# Side-chain replacements in a minibinder against a Deinococcus glyoxalase-family protein

Target, a glyoxalase/fosfomycin resistance/dioxygenase domain-containing protein from Deinococcus: MHLHPYLGFGGQAREALEFYQSCLGGTLDLMTVADSPVAAQIPAHMQGHILHGSLSSGPLTLSASDMTEDVGRTHSVTLALTTHDADHARQVFGALAQGGAVTHPLSPSFWGGTFGQLTDRYGHHWMMNVLPQP

Starting binder, 72 residues: SKERRLRQILNFFADLIELVMQMKREGATGPADKRAFAEFAREQGRRVARGRTAEEQDMIRKLVDHAIKLTQ

Modelled complex:
Amino acid sequence: MHLHPYLGFGGQAREALEFYQSCLGGTLDLMTVADSPVAAQIPAHMQGHILHGSLSSGPLTLSASDMTEDVGRTHSVTLALTTHDADHARQVFGALAQGGAVTHPLSPSFWGGTFGQLTDRYGHHWMMNVLPQP
Amino acid sequence: SKERRLRQILNFFADLIELVMQMKREGATGPADKRAFAEFAREQGRRVARGRTAEEQDMIRKLVDHAIKLTQ
Repeated sequence: MHLHPYLGFGGQAREALEFYQSCLGGTLDLMTVADSPVAAQIPAHMQGHILHGSLSSGPLTLSASDMTEDVGRTHSVTLALTTHDADHARQVFGALAQGGAVTHPLSPSFWGGTFGQLTDRYGHHWMMNVLPQP
Repeated sequence: SKERRLRQILNFFADLIELVMQMKREGATGPADKRAFAEFAREQGRRVARGRTAEEQDMIRKLVDHAIKLTQ
């Protein structure tokens, strides 16, 4: 069983996935309206919109689309990253926070690791949990 | 509106593409899996096409066929 976020945007899916790629690394797979077999039947302003996009970075998967119905942003979901690599975690945490806000700086925790929280430039909430080395 | 109806059709296709990607990630890519996906996609396409214009039904058919092709 697998779980991953499927993020809805109103035209920013490409920009958002490229930003996340710069933070997390990995490979993008993007399909635009223009790439579809029905492109000629769709208004010009939609041609560059993302039908489906995914970022694959090791075990991480993020999907996004500009086609989902715009229901506003949710504040009840936080994406949790967990790793043993403290230096990489610090780099990723700082990158994700660019244009957003750190809500809990990366700090030592009672379990011997490091923990932090942020809200990114798109309003998505993240937490970073750095486990002690095994 | 016309744009809202088009967005609904394209979102249906995006959901099919997400399913294709999930099949590939999980290695569910054998002949039986491809047949099951094709049957599902065609049935869902018929449901989405119900009550729509001939142009919209044509778009839905093309999109379903394309999603099935991506599993091949």

The site spanned target strands carrying both hydrophobic side chains (M31, L51) and polar ones (D29, H52, S54, S63). Loops and helical segments added H4, a largely hydrophobic stretch from P37 to M46, and residues D66 to E69. The binder met this surface with helices 1 and 3.

None of these binders was made or assayed; all structures and binding effects are predictions. Each variant was built from and compared with the best design so far, called the incumbent.

## F13Q

Modeling suggested that, upon F13Q, the binder roughly retained its affinity. In helix 1, F13 had rested against target M31 and L51. Glutamine kept the L51 contact and hydrogen-bonded to target S36, while binder L10 and M21 gained packing, perhaps offsetting the lost ring. The starting design remained the incumbent.

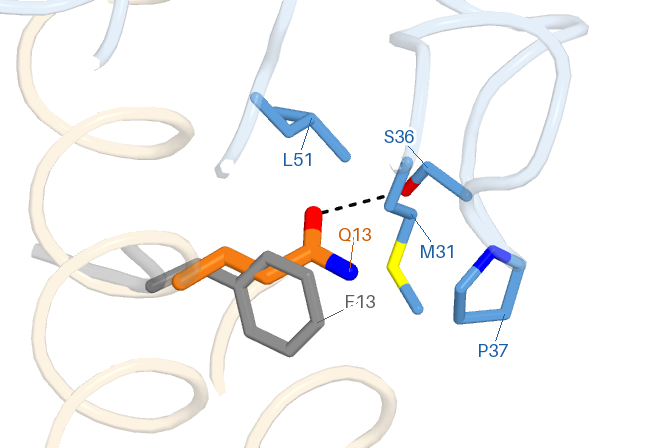
F13Q near target M31, S36, P37 and L51, with the old side chain gray, the new one orange and target residues blue. Here and below, any dashes link polar atoms that lie close in one sampled model; the text follows the consensus of the predictions, so the two can differ.

## E55D

The binder bearing E55D was predicted to engage the target about as tightly as the incumbent did. Both acids only grazed target Q41 from helix 3, so shortening the side chain apparently put little at stake. E55 stayed.

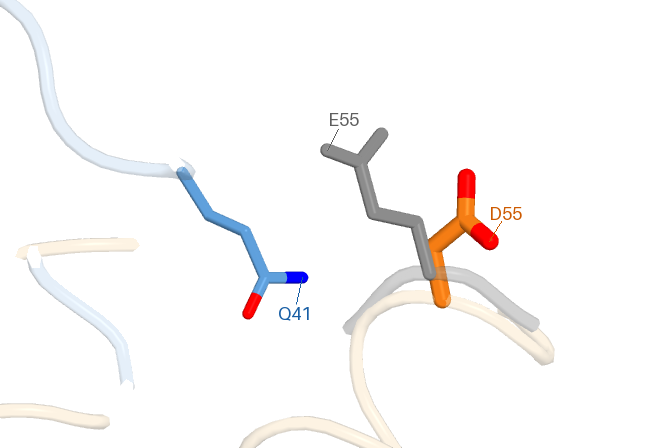
E55D beside target Q41.

## E3N/L6A/L63M

E3N/L6A/L63M impaired predicted binding and was dropped. In helix 1, N3 lost glutamate's hydrogen bond to target H45 and its packing against M46, while A6 gave up most of leucine's contact with target I42 and P43. In helix 3, M63 kept target V38 but lost P37. The combined losses plausibly explained the decline, though no replacement could be singled out.

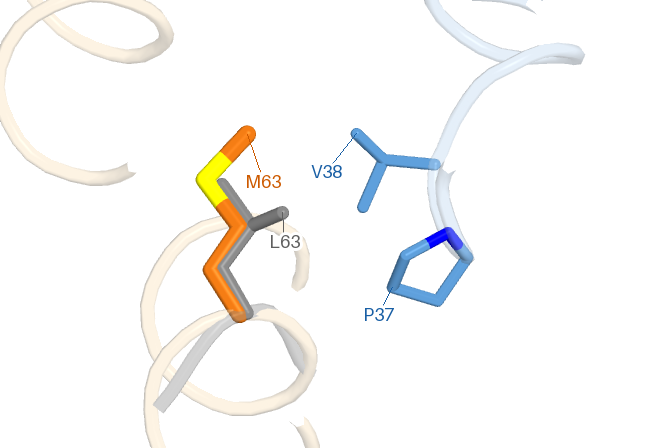
L63M with target P37 and V38.

## F13V/E18D/L63G

Predicted affinity for the F13V/E18D/L63G variant stayed about the same. V13 scarcely reached target L51, and G63 had no lasting contact. D18, however, preserved glutamate's hydrogen bonds from helix 1 to target H4, H52 and S63, and added packing against Y6 and H52. Binder A14 and I17 also settled onto target L51, so gains may have balanced losses. The incumbent stood.

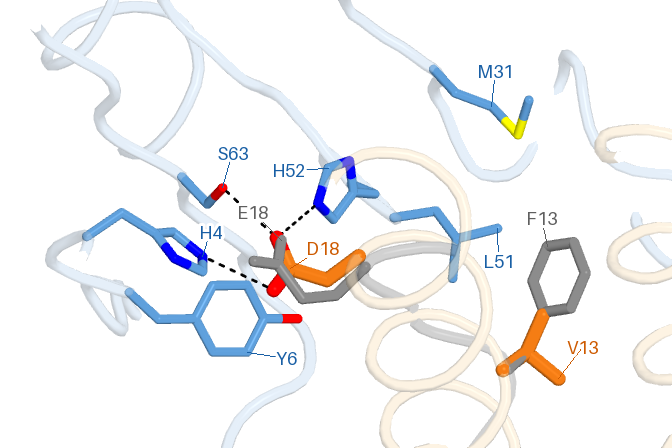
E18D and F13V among target H4, Y6, M31, L51, H52 and S63.

## R4A/L10Y/E26R

Modeling suggested that, upon R4A/L10Y/E26R, the binder lost affinity. Along helix 1, R4 and E26 had only skimmed the target, whereas L10 had nestled against target I42, L51 and M67. A larger, more polar tyrosine might fit that patch poorly, but the variant could not be placed reliably on the target, leaving the cause uncertain. It was discarded.

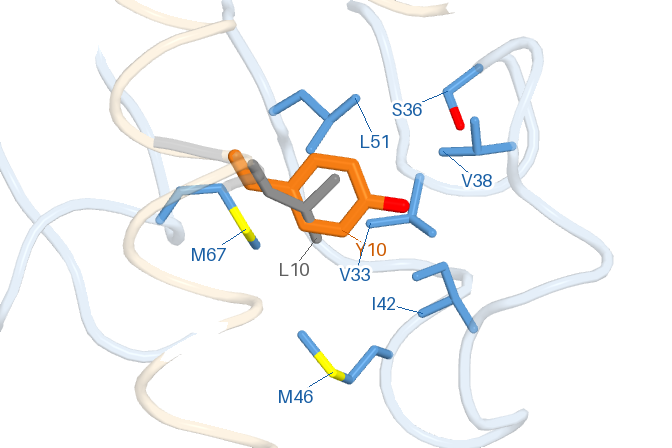
L10Y with nearby target residues, including I42, L51 and M67.

## M21K

The binder bearing M21K was predicted to engage the target more tightly than the incumbent did. Methionine in helix 1 had merely brushed target D29, H52 and S54. Lysine formed a salt bridge with D29, hydrogen-bonded to its backbone and to H52 and S54, and packed against D29 and H52. A long side chain ending in a positive charge appeared well matched to this acidic, polar patch. The variant became the incumbent.

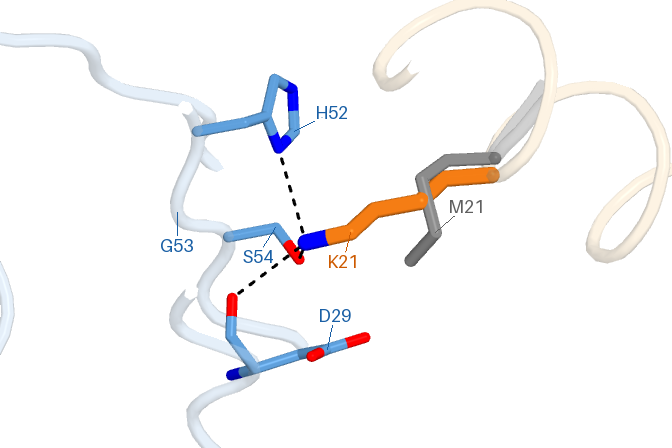
M21K with target D29, H52, G53 and S54.

## K2R

K2R did not appreciably move predicted binding. Lysine at the start of helix 1 had no persistent target contact, while arginine hydrogen-bonded to the backbone of target Q41. Such a peripheral bond may gain little over bonding to water. The variant was not adopted.

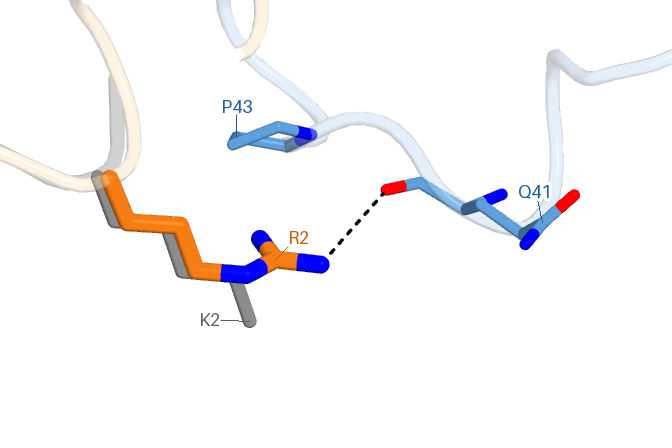
K2R near target Q41 and P43.

## F40M

Predicted affinity for the F40M variant went up. Neither side chain at this helix 2 position touched the target consistently, so the contacts did not explain the gain, although an effect on the binder's own packing was conceivable. F40M joined M21K in the incumbent.

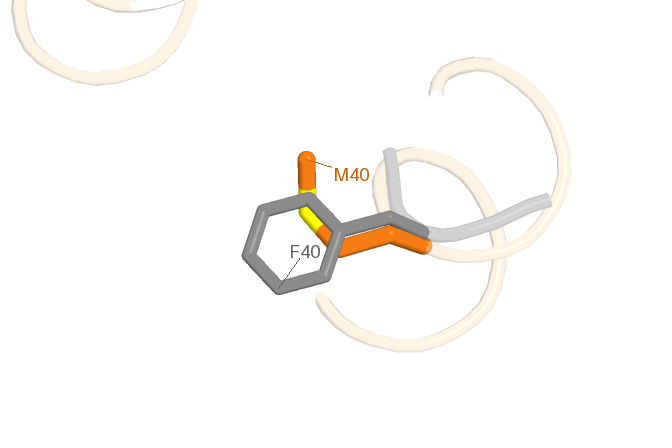
F40M, with no target residue close enough to be drawn.

## R7L/I17H/K21M

Modeling suggested that R7L/I17H/K21M, all in helix 1, cost the binder affinity. L7 lay against target M46 and M67 but lacked arginine's hydrogen bonds to H49 and the D66 backbone. H17 lost target M31, M21 surrendered the lysine's polar network, and binder E3 let go of target H45 and M46. Undoing M21K probably contributed, though its share was not isolated. None was kept.

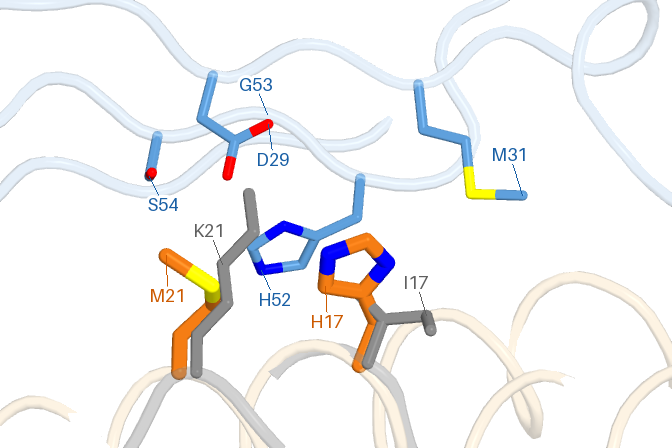
K21M and I17H with target D29, M31, H52, G53 and S54.

## E55N

With E55N, the binder was expected to hold the target about as tightly as the incumbent did. Asparagine turned a glancing contact with target Q41 into a hydrogen bond, but as with K2R, bonding to that residue brought no evident benefit. E55 was retained.

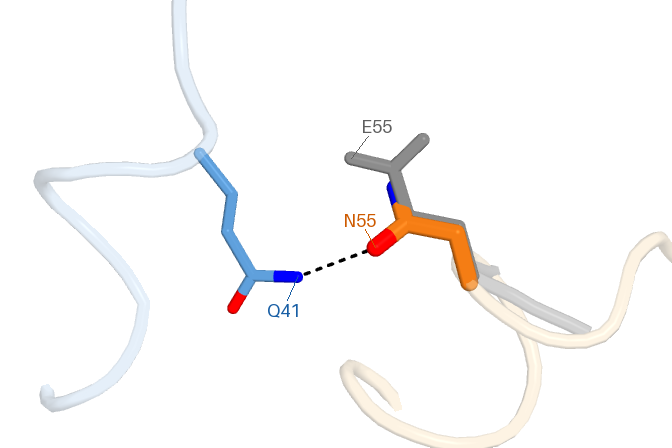
E55N beside target Q41.

## I17F

I17F impaired predicted binding. Like isoleucine, phenylalanine lay against target M31 and H52. One helical turn away, however, binder K21 lost its packing against target D29 and its hydrogen bonds to H52 and the D29 backbone. The bulkier ring seemed to disturb its neighbor, and I17 stayed.

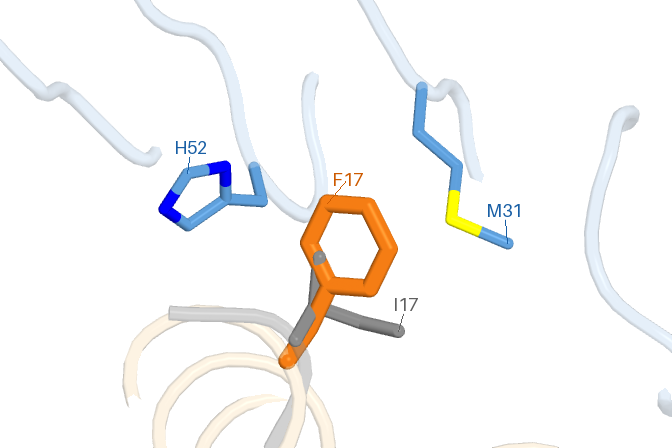
I17F with target M31 and H52.

## K2R/L19T/K62T

Predicted affinity for the K2R/L19T/K62T variant rose. In helix 3, T62 touched target P37 as well as V38, which lysine had already reached; its short, branched side chain may suit that hydrophobic loop. In helix 1, R2 grazed target Q41 and P43, and position 19 remained without stable contact. Binder L10 gained target V33, while binder R7 traded target M46 and H49 for M67.

K2R alone had been neutral, but the gain could not be assigned to one replacement. All three entered the incumbent.

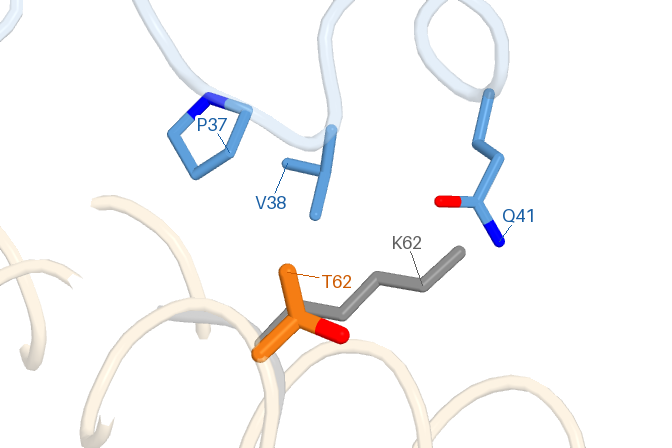
K62T with target P37, V38 and Q41.

## Q22L

Modeling suggested that, upon Q22L, the binder lost affinity. Glutamine in helix 1 had lightly touched target H2 and H4, and leucine packed against H4. The added contact did not account for the decline, though this edge position may prefer a polar side chain. Q22 stayed.

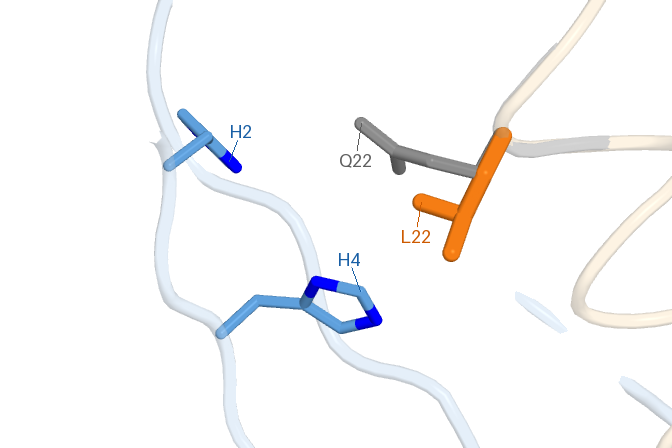
Q22L near target H2 and H4.

## L6A

The binder bearing L6A was predicted to bind about as tightly as the incumbent, which stayed in place. Alanine lost most of leucine's packing against target I42 and P43, while binder N11 gained target T68. This tolerance hinted that L6A alone had not caused the E3N/L6A/L63M decline, although the background differed.

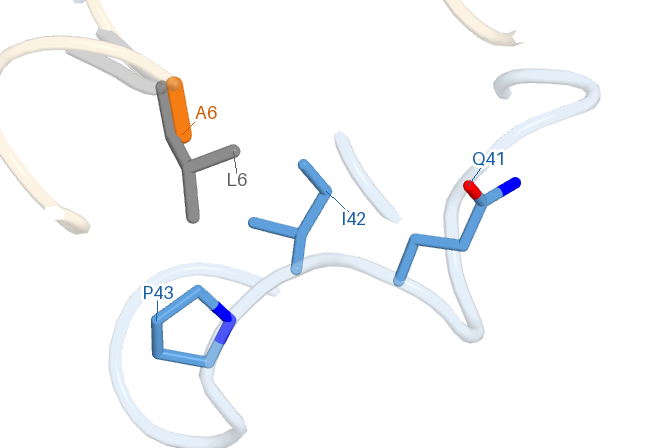
L6A with target Q41, I42 and P43.

## Q8R/K21E/T62L

Q8R/K21E/T62L severely impaired predicted binding and was rejected. E21 put a negative charge beside target D29 and lost the lysine's salt bridge and hydrogen bonds, making charge reversal the likeliest cause. It was not isolated, however: L62 also lost target P37, binder L10 lost target V33, and R8 in helix 1 lacked glutamine's faint contact with target E69.

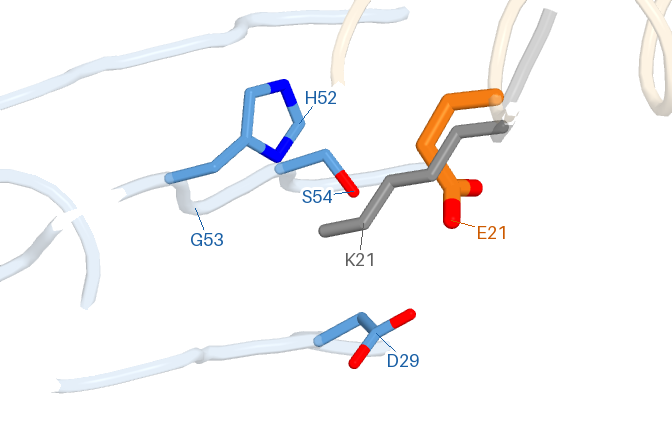
K21E with target D29, H52, G53 and S54.

## Q22F

Predicted affinity for the Q22F variant went down. Phenylalanine found no lasting partner where glutamine had brushed target H2 and H4, and binder R7 shifted from target M67 to M46. The contacts offered no clear cause, but the result again suggested that position 22 disfavored hydrophobic residues. Q22 was retained.

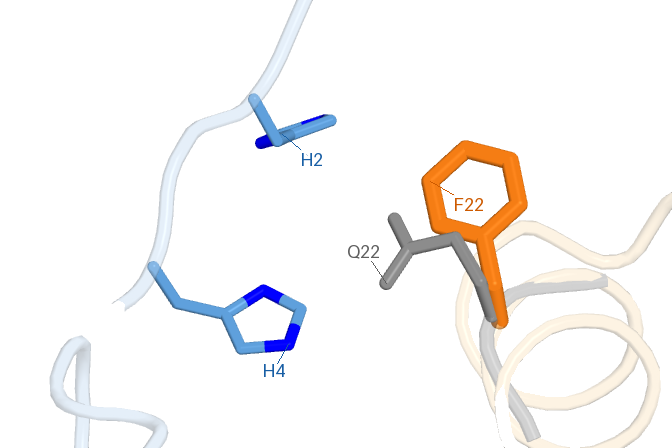
Q22F near target H2 and H4.

## Q8R

Modeling suggested that, with Q8R alone, the binder's affinity was essentially unchanged. Arginine formed a salt bridge with target E69, which glutamine had hardly reached, but solvent exposure may have limited its value. The result pointed away from Q8R as the cause of the Q8R/K21E/T62L loss. Q8 stayed.

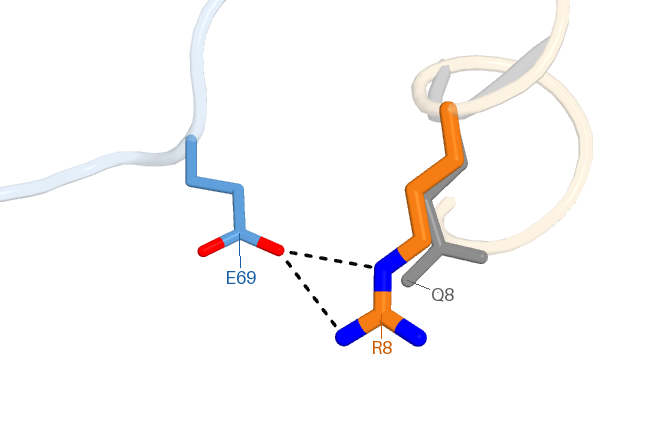
Q8R beside target E69.

## L6V

The binder bearing L6V was computed to engage the target about as tightly as the incumbent did. Valine only skimmed target I42 and lost P43, and binder L10 lost target V33. As with alanine, leucine's packing here seemed dispensable. The incumbent was unchanged.

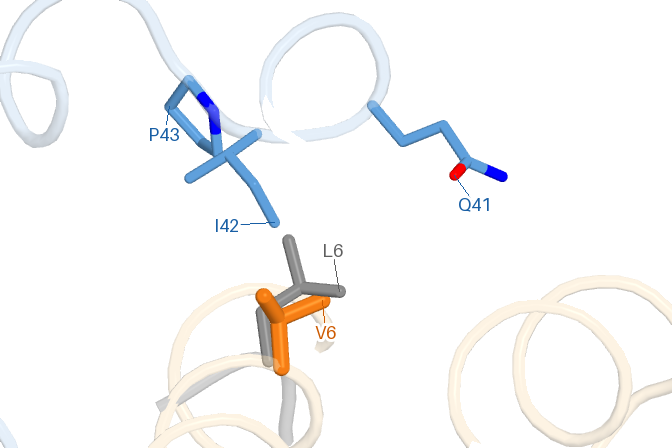
L6V with target Q41, I42 and P43.

## The resulting design and the target's preferences

The best design carried K2R/L19T/M21K/F40M/K62T. It was predicted to bind far better than the start, with a confidently modeled interface.

Its sequence: SRERRLRQILNFFADLIETVKQMKREGATGPADKRAFAEMAREQGRRVARGRTAEEQDMIRTLVDHAIKLTQ

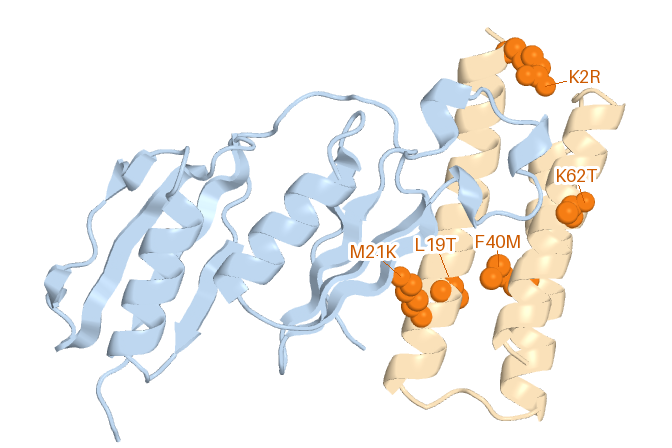
The whole final complex, with the target pale blue, the binder pale orange and side chains that differ from the start as orange spheres.

The predictions most clearly favored lysine at binder position 21, facing target D29, H52 and S54. Beside it, an acid at position 18 bonded to target H4, H52 and S63, and isoleucine at 17 covered target M31 while leaving the lysine's contacts intact. Binder L10 supplied aliphatic packing against target V33, I42 and M67, while binder E3 and R7 offered hydrogen bonds, though these three were only replaced in combinations. In helix 3, M59, T62, L63 and H66 covered the target surface around P37 and V38, with threonine at 62 favored as part of a group.

The predictions also preferred methionine at binder position 40, for unexplained reasons, and tolerated smaller side chains at 6 and 13. Extra polar bonds from positions 2, 8 and 55 brought little by themselves. They disfavored phenylalanine at 17, leucine or phenylalanine at 22 and, most strongly, the combination that placed an acid at 21 beside target D29.